# A nanobody against a Pseudomonas PAAR domain-containing protein

The starting design is a 115-residue nanobody that lays all three CDR loops against a PAAR domain-containing protein from Pseudomonas. All structures and binding effects here come from computer modelling, not from measurement.

Target sequence: MEINTTLTERYTNEESAEFLSAQPPIAIYRLATQGSQTRNGGVIQQATTKMEITLSGGQIVRVAQVGDEVQYPDGSTAQIVTGSGQETGDMALVGSRLSNGDEIIDTPQGTVYFVHYEGIPMAEDFLPPVEG

Starting nanobody: QVQLVESGGGLVQAGGSLRLSCAASGFFVSLHPMAWYRQAPGKEREWVAAISPYSGTTKYADSVKGRFTISRDNAKNTVYLQMNSLKPEDTAVYYCYVRRIEPYWGQGTQVTVSA

Computed backbone of the complex, before any changes:
Amino acid sequence: MEINTTLTERYTNEESAEFLSAQPPIAIYRLATQGSQTRNGGVIQQATTKMEITLSGGQIVRVAQVGDEVQYPDGSTAQIVTGSGQETGDMALVGSRLSNGDEIIDTPQGTVYFVHYEGIPMAEDFLPPVEG
Amino acid sequence: QVQLVESGGGLVQAGGSLRLSCAASGFFVSLHPMAWYRQAPGKEREWVAAISPYSGTTKYADSVKGRFTISRDNAKNTVYLQMNSLKPEDTAVYYCYVRRIEPYWGQGTQVTVSA
């Protein structure tokens, strides 16, 4: 996914509803699912939301959420501890942090995501900081 | 792939009501700005109602305020337009709209309001 880094600051909010304007996105956050991978080699094996995404090959995976487990090859686990915020079901995202300090860095789907639009704040508890 | 499928249009007498549905696939409706637009014969496409991502704040064009209501049902991944107190000037093709990165339009559903 390519994020448009060219700012179109000439867009004005006075002529339309702010969130309908052709404002460039600030950031894109893909949803994590069963099969998503972490920096240190973990994988989400079991995702517990009811939300399903059909991958391009027809496989159905579930969207993961805060509290779901990541499993490592050595048999250890960690829990997802940050997500999209409670109002949106605390969905796990690329960028979600784990209880062991690891981070989700990839996901098997590229079509379902959150967008941070200029002028529309994300939830206060969207991917909160977990380090000082 | 993104799809928006509108339904619920039809012929209705002035003063009547219709509810339009926009079933979405390929994304979750709560995560992106969504709207209804309409286009009457010989006129440009115009904005009708919008719902913001996340919080779901709604906004309306002055011509429909108080008569139309946009809403969404996240479990059905569907956005609605409830249209009450319909007038002949509401006659148009109604389009569902989403902007994730770039604008995307549905195919439209015809609403015809007879005097």

Numbering is sequential along each chain, with no antibody scheme applied. The nanobody's Pro33, Ala35, Ala50 and Tyr97 rest on a target helix bearing Phe19 and Leu20, while His32, Tyr54 and Arg100 hydrogen-bond along the target segment from Thr111 to Tyr117. Each trial makes swaps in the template, the best design so far.

## Contacts along the target's strand and helix

Trial 1 swaps histidine 32 to phenylalanine and tyrosine 97 to threonine. His32 hydrogen-bonds to the target's Tyr113 backbone and Tyr117, and Tyr97 rests on target Leu20. The pair is expected to hurt badly. The model finds no reliable placement for the nanobody, so the cause is uncertain, though phenylalanine cannot make histidine's side-chain hydrogen bonds.

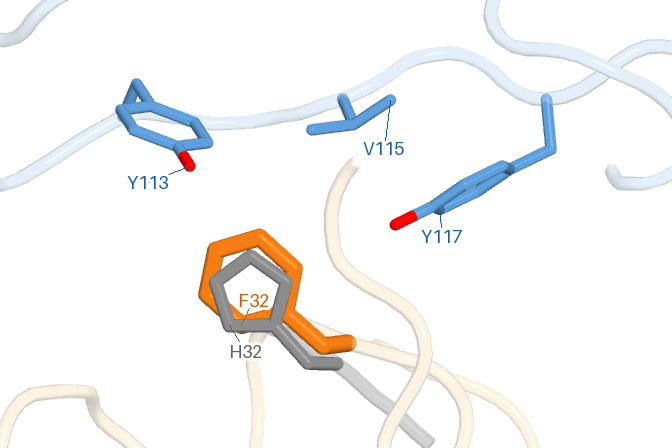
Histidine 32 to phenylalanine near target Tyr113, Val115 and Tyr117, with the old side chain gray, the new one orange and target residues blue. These views use one predicted model apiece and draw its polar contacts as dashes; the description keeps to bonds found in a majority of the models.

Trial 2 changes serine 52 to tyrosine and arginine 100 to glutamate. Ser52 touches target Phe19, while Arg100 lies against target Tyr113 and bonds to the Thr111 backbone. This design is predicted to bind much more weakly. Tyr52 reaches target Ile120 and Glu100 bonds to target Tyr113, but the Thr111 bond disappears. Glutamate cannot donate to a backbone carbonyl, which may explain part of the loss.

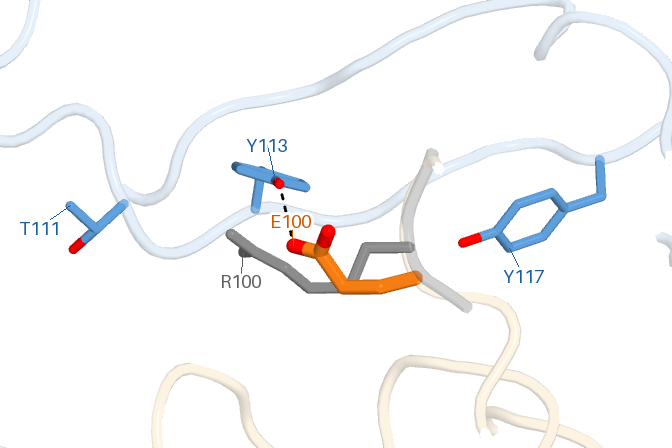
Arginine 100 to glutamate, with target Thr111, Tyr113 and Tyr117.

Trial 3 combines leucine 31 to phenylalanine with serine 52 to tyrosine, at positions touching target Phe114 and Phe19 respectively. By the model, binding is less likely. The rings add contacts with target Met91, Ile120 and Gln23, yet the nanobody's His32 loses its backbone bond and Phe28 loses some packing. The extra bulk may unseat CDR1.

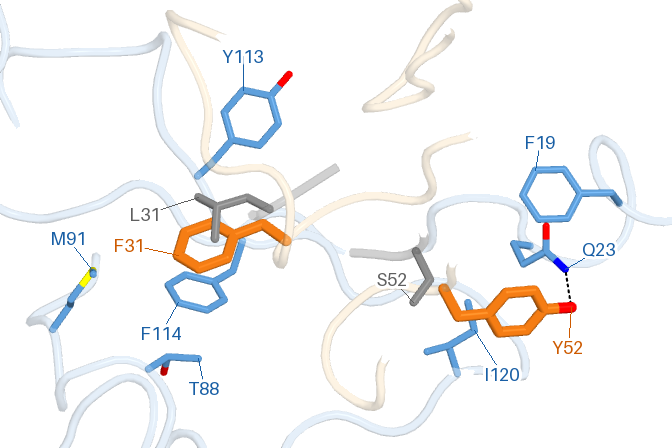
Leucine 31 to phenylalanine and serine 52 to tyrosine, among target residues including Phe19, Met91, Phe114 and Ile120.

Trial 4 swaps arginine 99 to histidine and arginine 100 to serine. These side chains bond to the target backbone, Arg99 at Ser21 and Gln23 and Arg100 at Thr111. The change is predicted to be strongly deleterious. No dependable pose emerges, plausibly because the shorter residues cannot span those distances.

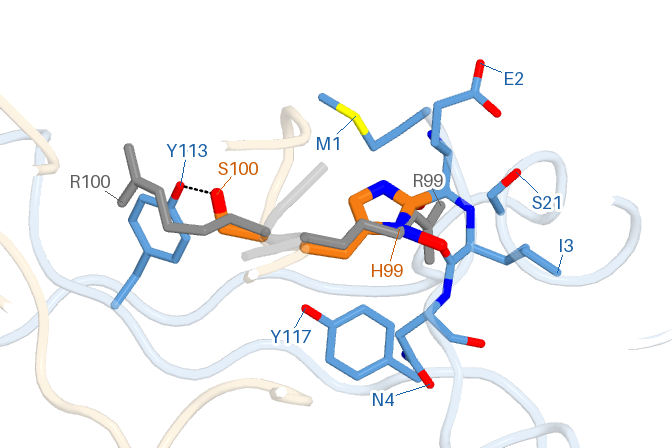
Arginine 99 to histidine and arginine 100 to serine, with target residues including Ser21, Tyr113 and Tyr117.

Trial 5 tries tyrosine 54 to methionine and isoleucine 101 to serine. Tyr54 sits against target Phe114 and Met122 and bonds to the Val115 backbone; Ile101 contacts target Pro25, Ile28 and Tyr113. Much weaker binding is predicted. The modelled arrangement is too uncertain to read, though giving up an aromatic and a hydrophobic contact together could be costly.

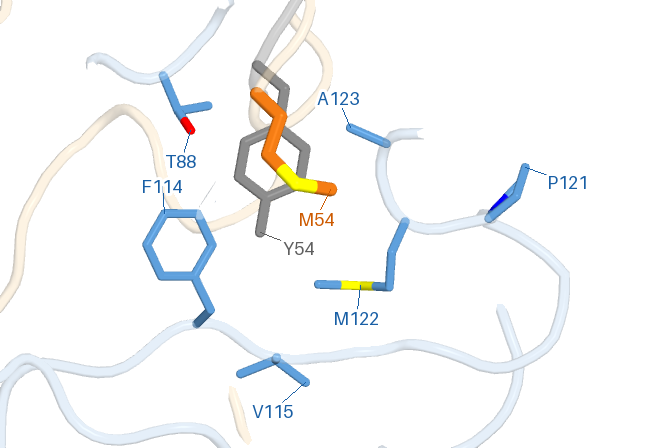
Tyrosine 54 to methionine, near target Phe114, Val115 and Met122.

Trial 6 changes serine 52 to aspartate, beside target Phe19, and tyrosine 54 to leucine, beside target Phe114, Val115 and Met122. These swaps are expected to hurt considerably. Both new residues only graze the target. Leucine has neither the ring nor the hydroxyl, a likely reason the contacts at 54 vanish.

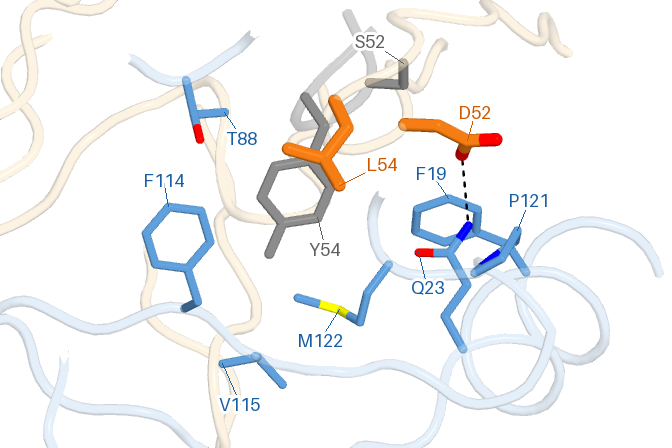
Serine 52 to aspartate and tyrosine 54 to leucine, with target residues including Phe19, Phe114, Val115 and Met122.

## The CDR1 edge and the face over the helix

Trial 7 swaps glycine 26 to alanine and serine 52 to alanine. Gly26 skims target Thr111 and Val112, and Ser52 touches target Phe19. The pair is expected to help, and both swaps enter the template. The contacts stay the same and do not explain the gain.

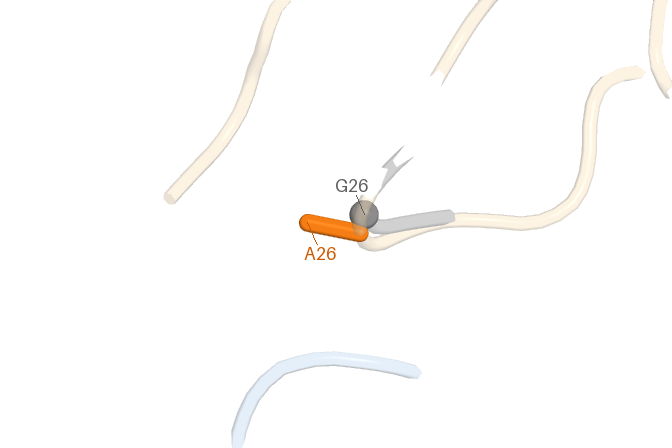
Glycine 26 to alanine, with no target residue near enough to draw.

Trial 8 pairs leucine 31 to phenylalanine, against target Phe114, with arginine 99 to lysine, whose original side chain bonds to the target backbone at Ser21 and Gln23. The nanobody is predicted to bind more weakly. Phe31 again reaches target Met91, but Lys99 keeps only its main-chain bond to target Tyr117. Positive charge alone apparently cannot replace arginine's spread of hydrogen-bond donors.

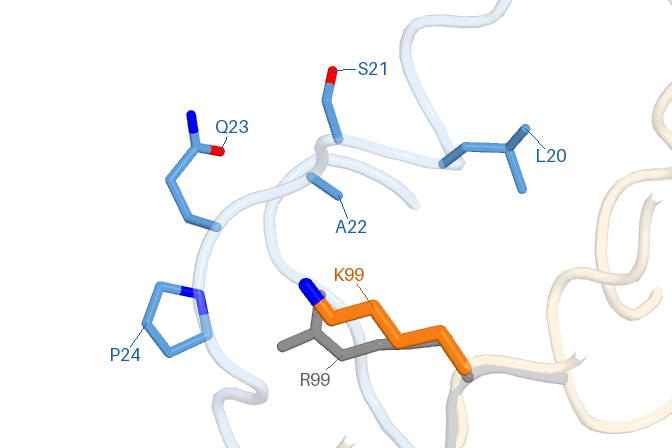
Arginine 99 to lysine, beside the target stretch from Leu20 to Pro24.

Trial 9 changes leucine 31 to asparagine and proline 33 to tryptophan. Leu31 contacts target Phe114, and Pro33 contacts target Phe19 and Tyr117. The result is predicted to be beneficial and becomes the template. The pose shifts: Asn31 takes over His32's bond to the target's Tyr113 backbone, and Trp33 spreads across target Phe19, Leu20, Tyr117 and Ile120. An amide suits exposed backbone and a broad ring suits a hydrophobic patch, so either swap may contribute.

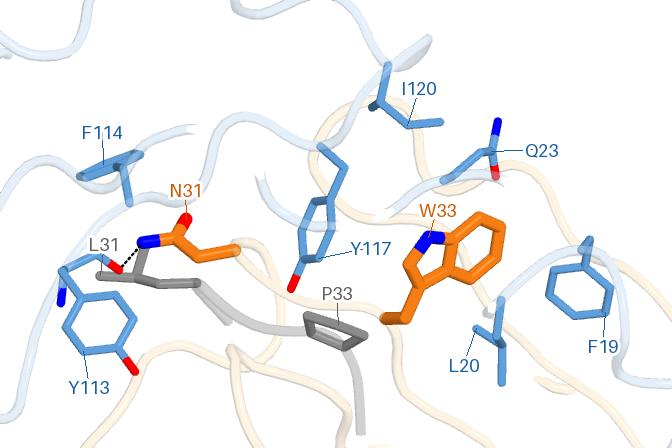
Leucine 31 to asparagine and proline 33 to tryptophan, with target residues including Phe19, Tyr113, Phe114 and Tyr117.

Trial 10 swaps alanine 52 to glutamate and tyrosine 97 to leucine. Ala52 now has no consistent partner, while Tyr97 rests on target Leu20. The model predicts tighter binding, and both swaps are carried forward. Glu52 meets target Ile120, Leu97 meets target Phe19, and the framework's Tyr37 gains Phe19 and a hydrogen bond to target Ser16. The smaller residue at 97 may let the helix settle against the framework.

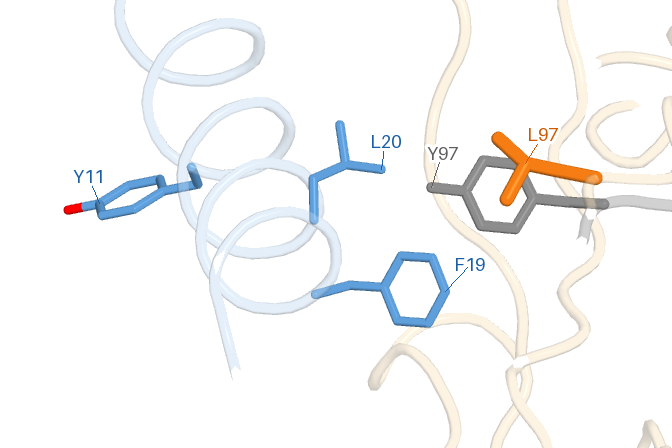
Tyrosine 97 to leucine, with target Tyr11, Phe19 and Leu20.

## Polar contacts across the loops

Trial 11 changes asparagine 31 to leucine and arginine 100 to glutamine. Their side chains bond to the target backbone at Tyr113 and Thr111 respectively. By the model, this design is far less likely to bind. Both bonds are lost, probably accounting for the drop, although Gln100 still bonds to the target's Tyr113 side chain.

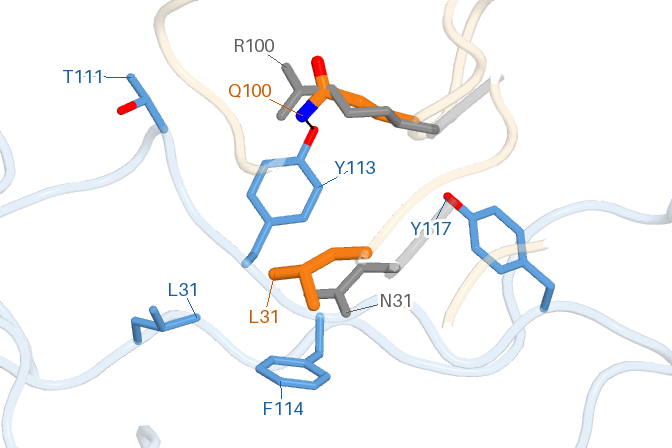
Asparagine 31 to leucine and arginine 100 to glutamine, near target Thr111, Tyr113 and Phe114.

Trial 12 tries histidine 32 to asparagine and tyrosine 54 to phenylalanine. His32 contacts target Tyr113 and Tyr117; Tyr54 contacts target Phe114, Val115 and Met122. The predicted effect is strongly deleterious. Asn32 keeps the Tyr117 bond but leaves Tyr113, and Phe54 retains only Met122. Histidine's ring and tyrosine's hydroxyl may both help hold the loops in place.

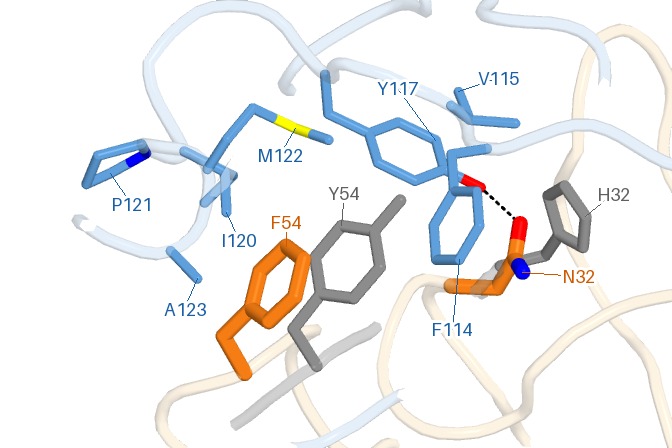
Histidine 32 to asparagine and tyrosine 54 to phenylalanine, with target residues including Phe114, Val115, Tyr117 and Met122.

Trial 13 swaps arginine 99 to leucine and arginine 100 to tyrosine. Arg99 now bonds to the target backbone at Phe19, Leu20, Ala22 and Gln23, and Arg100 engages target Thr111, Tyr113 and Tyr117. This is expected to hurt greatly. Tyr100 keeps a Thr111 bond but loses those to Tyr113 and Tyr117, and Leu99's side chain offers only packing. The carbonyls at the helix end probably need a donor, which leucine's side chain lacks.

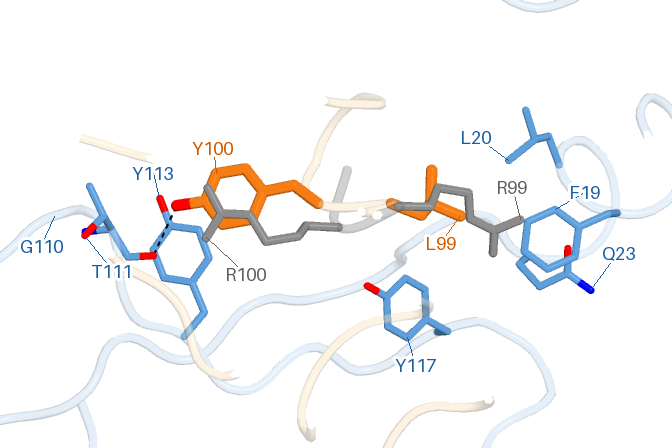
Arginine 99 to leucine and arginine 100 to tyrosine, with target residues including Phe19, Leu20, Gln23, Thr111 and Tyr113.

## The flanks of CDR1 and CDR2

Trial 14 changes glutamate 52 to isoleucine, at target Ile120, and lysine 59 to glycine, at the fringe of target Gln23. Weaker binding is predicted. Ile52 contacts target Ile3 and Asn4 instead, Gly59 brushes target Thr8, and the framework loses its bond to target Ser16. The target's N-terminal region may sit less favorably.

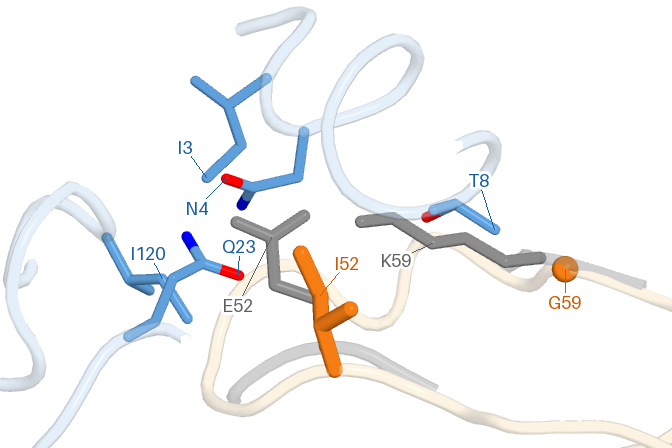
Glutamate 52 to isoleucine and lysine 59 to glycine, with target Ile3, Asn4, Thr8, Gln23 and Ile120.

Trial 15 swaps alanine 26 to glycine and asparagine 31 to leucine. Ala26 skims target Thr111 and Val112, while Asn31 bonds to the target's Tyr113 backbone and touches Phe114. The pair is predicted to be deleterious. Leu31 keeps the packing without the bond, the likelier cause since contacts at 26 are unchanged. The milder drop than in trial 11 suggests that losing Arg100 added to the damage there.

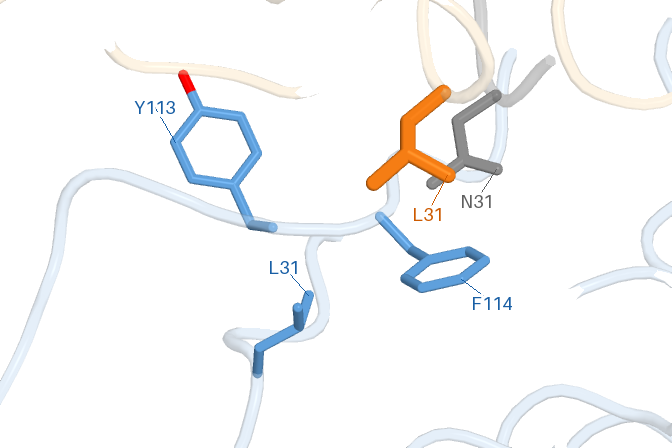
Asparagine 31 to leucine, with the target's Leu31, Tyr113 and Phe114.

Trial 16 tries phenylalanine 28 to leucine and tyrosine 54 to valine. Phe28 nestles among target Leu31, Met51, Met91 and Val112, and Tyr54 spans target Phe114, Val115 and Met122. The model rates binding as less likely. Leu28 touches only target Met91 and Phe114, and Val54 hardly reaches the surface. Both seem too small for their sites.

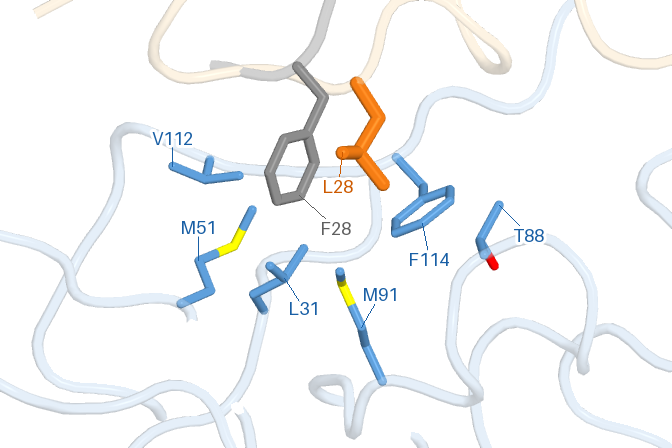
Phenylalanine 28 to leucine, among target residues including Leu31, Met51, Met91 and Val112.

Trial 17 changes tyrosine 54 to tryptophan and arginine 100 to lysine. Tyr54 bonds to the target's Val115 backbone, and Arg100 to target Thr111, Tyr113 and Tyr117. The swaps are expected to hurt. Trp54 covers more surface, adding target Thr88 and Ala123, but neither new residue keeps those bonds. Extra packing apparently does not compensate.

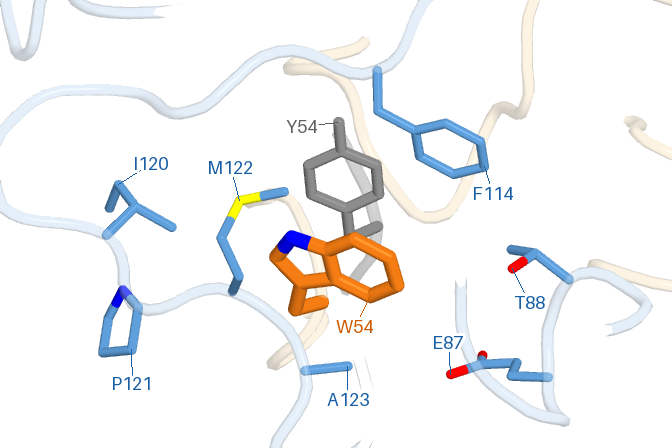
Tyrosine 54 to tryptophan, with target residues including Thr88, Phe114, Met122 and Ala123.

## What the target wants from a binder

The best design is the template from trial 10, carrying Ala26, Asn31, Trp33, Glu52 and Leu97. It is predicted to bind much more tightly than the starting nanobody, with a confidently modelled interface.

Final nanobody: QVQLVESGGGLVQAGGSLRLSCAASAFFVSNHWMAWYRQAPGKEREWVAAIEPYSGTTKYADSVKGRFTISRDNAKNTVYLQMNSLKPEDTAVYYCLVRRIEPYWGQGTQVTVSA

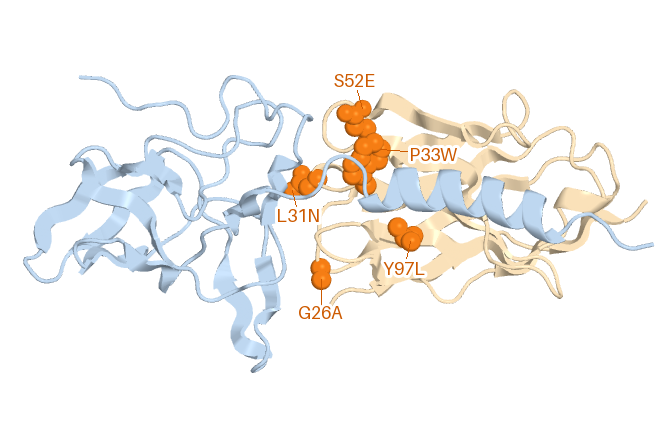
The final complex, with the target pale blue, the nanobody pale orange and side chains that differ from the start as orange spheres.

Because every trial pairs two swaps, preferences at single positions are inferences. The predictions favor side chains that hydrogen-bond to the target's exposed backbone: Asn31 to Tyr113, Tyr54 to Val115, Arg99 to the helix end and Arg100 to Thr111. The nanobody's His32 complements these by packing against target Tyr113 and bonding to Tyr117.

They also favor hydrophobic cover for target Phe19, supplied by the nanobody's Trp33, Leu97, Tyr37 and Trp47. The aromatic Phe28 fills the patch around target Met51 and Val112, Ile101 meets target Pro25 and Ile28, and the long side chain of Glu52 reaches target Ile120. One possible weakness remains, with the nanobody's Asp62 close to the like-charged target Glu15.

The predictions argue against replacing either CDR3 arginine, even with lysine, against removing the ring or hydroxyl of Tyr54, and against trading backbone hydrogen bonds for extra hydrophobic bulk.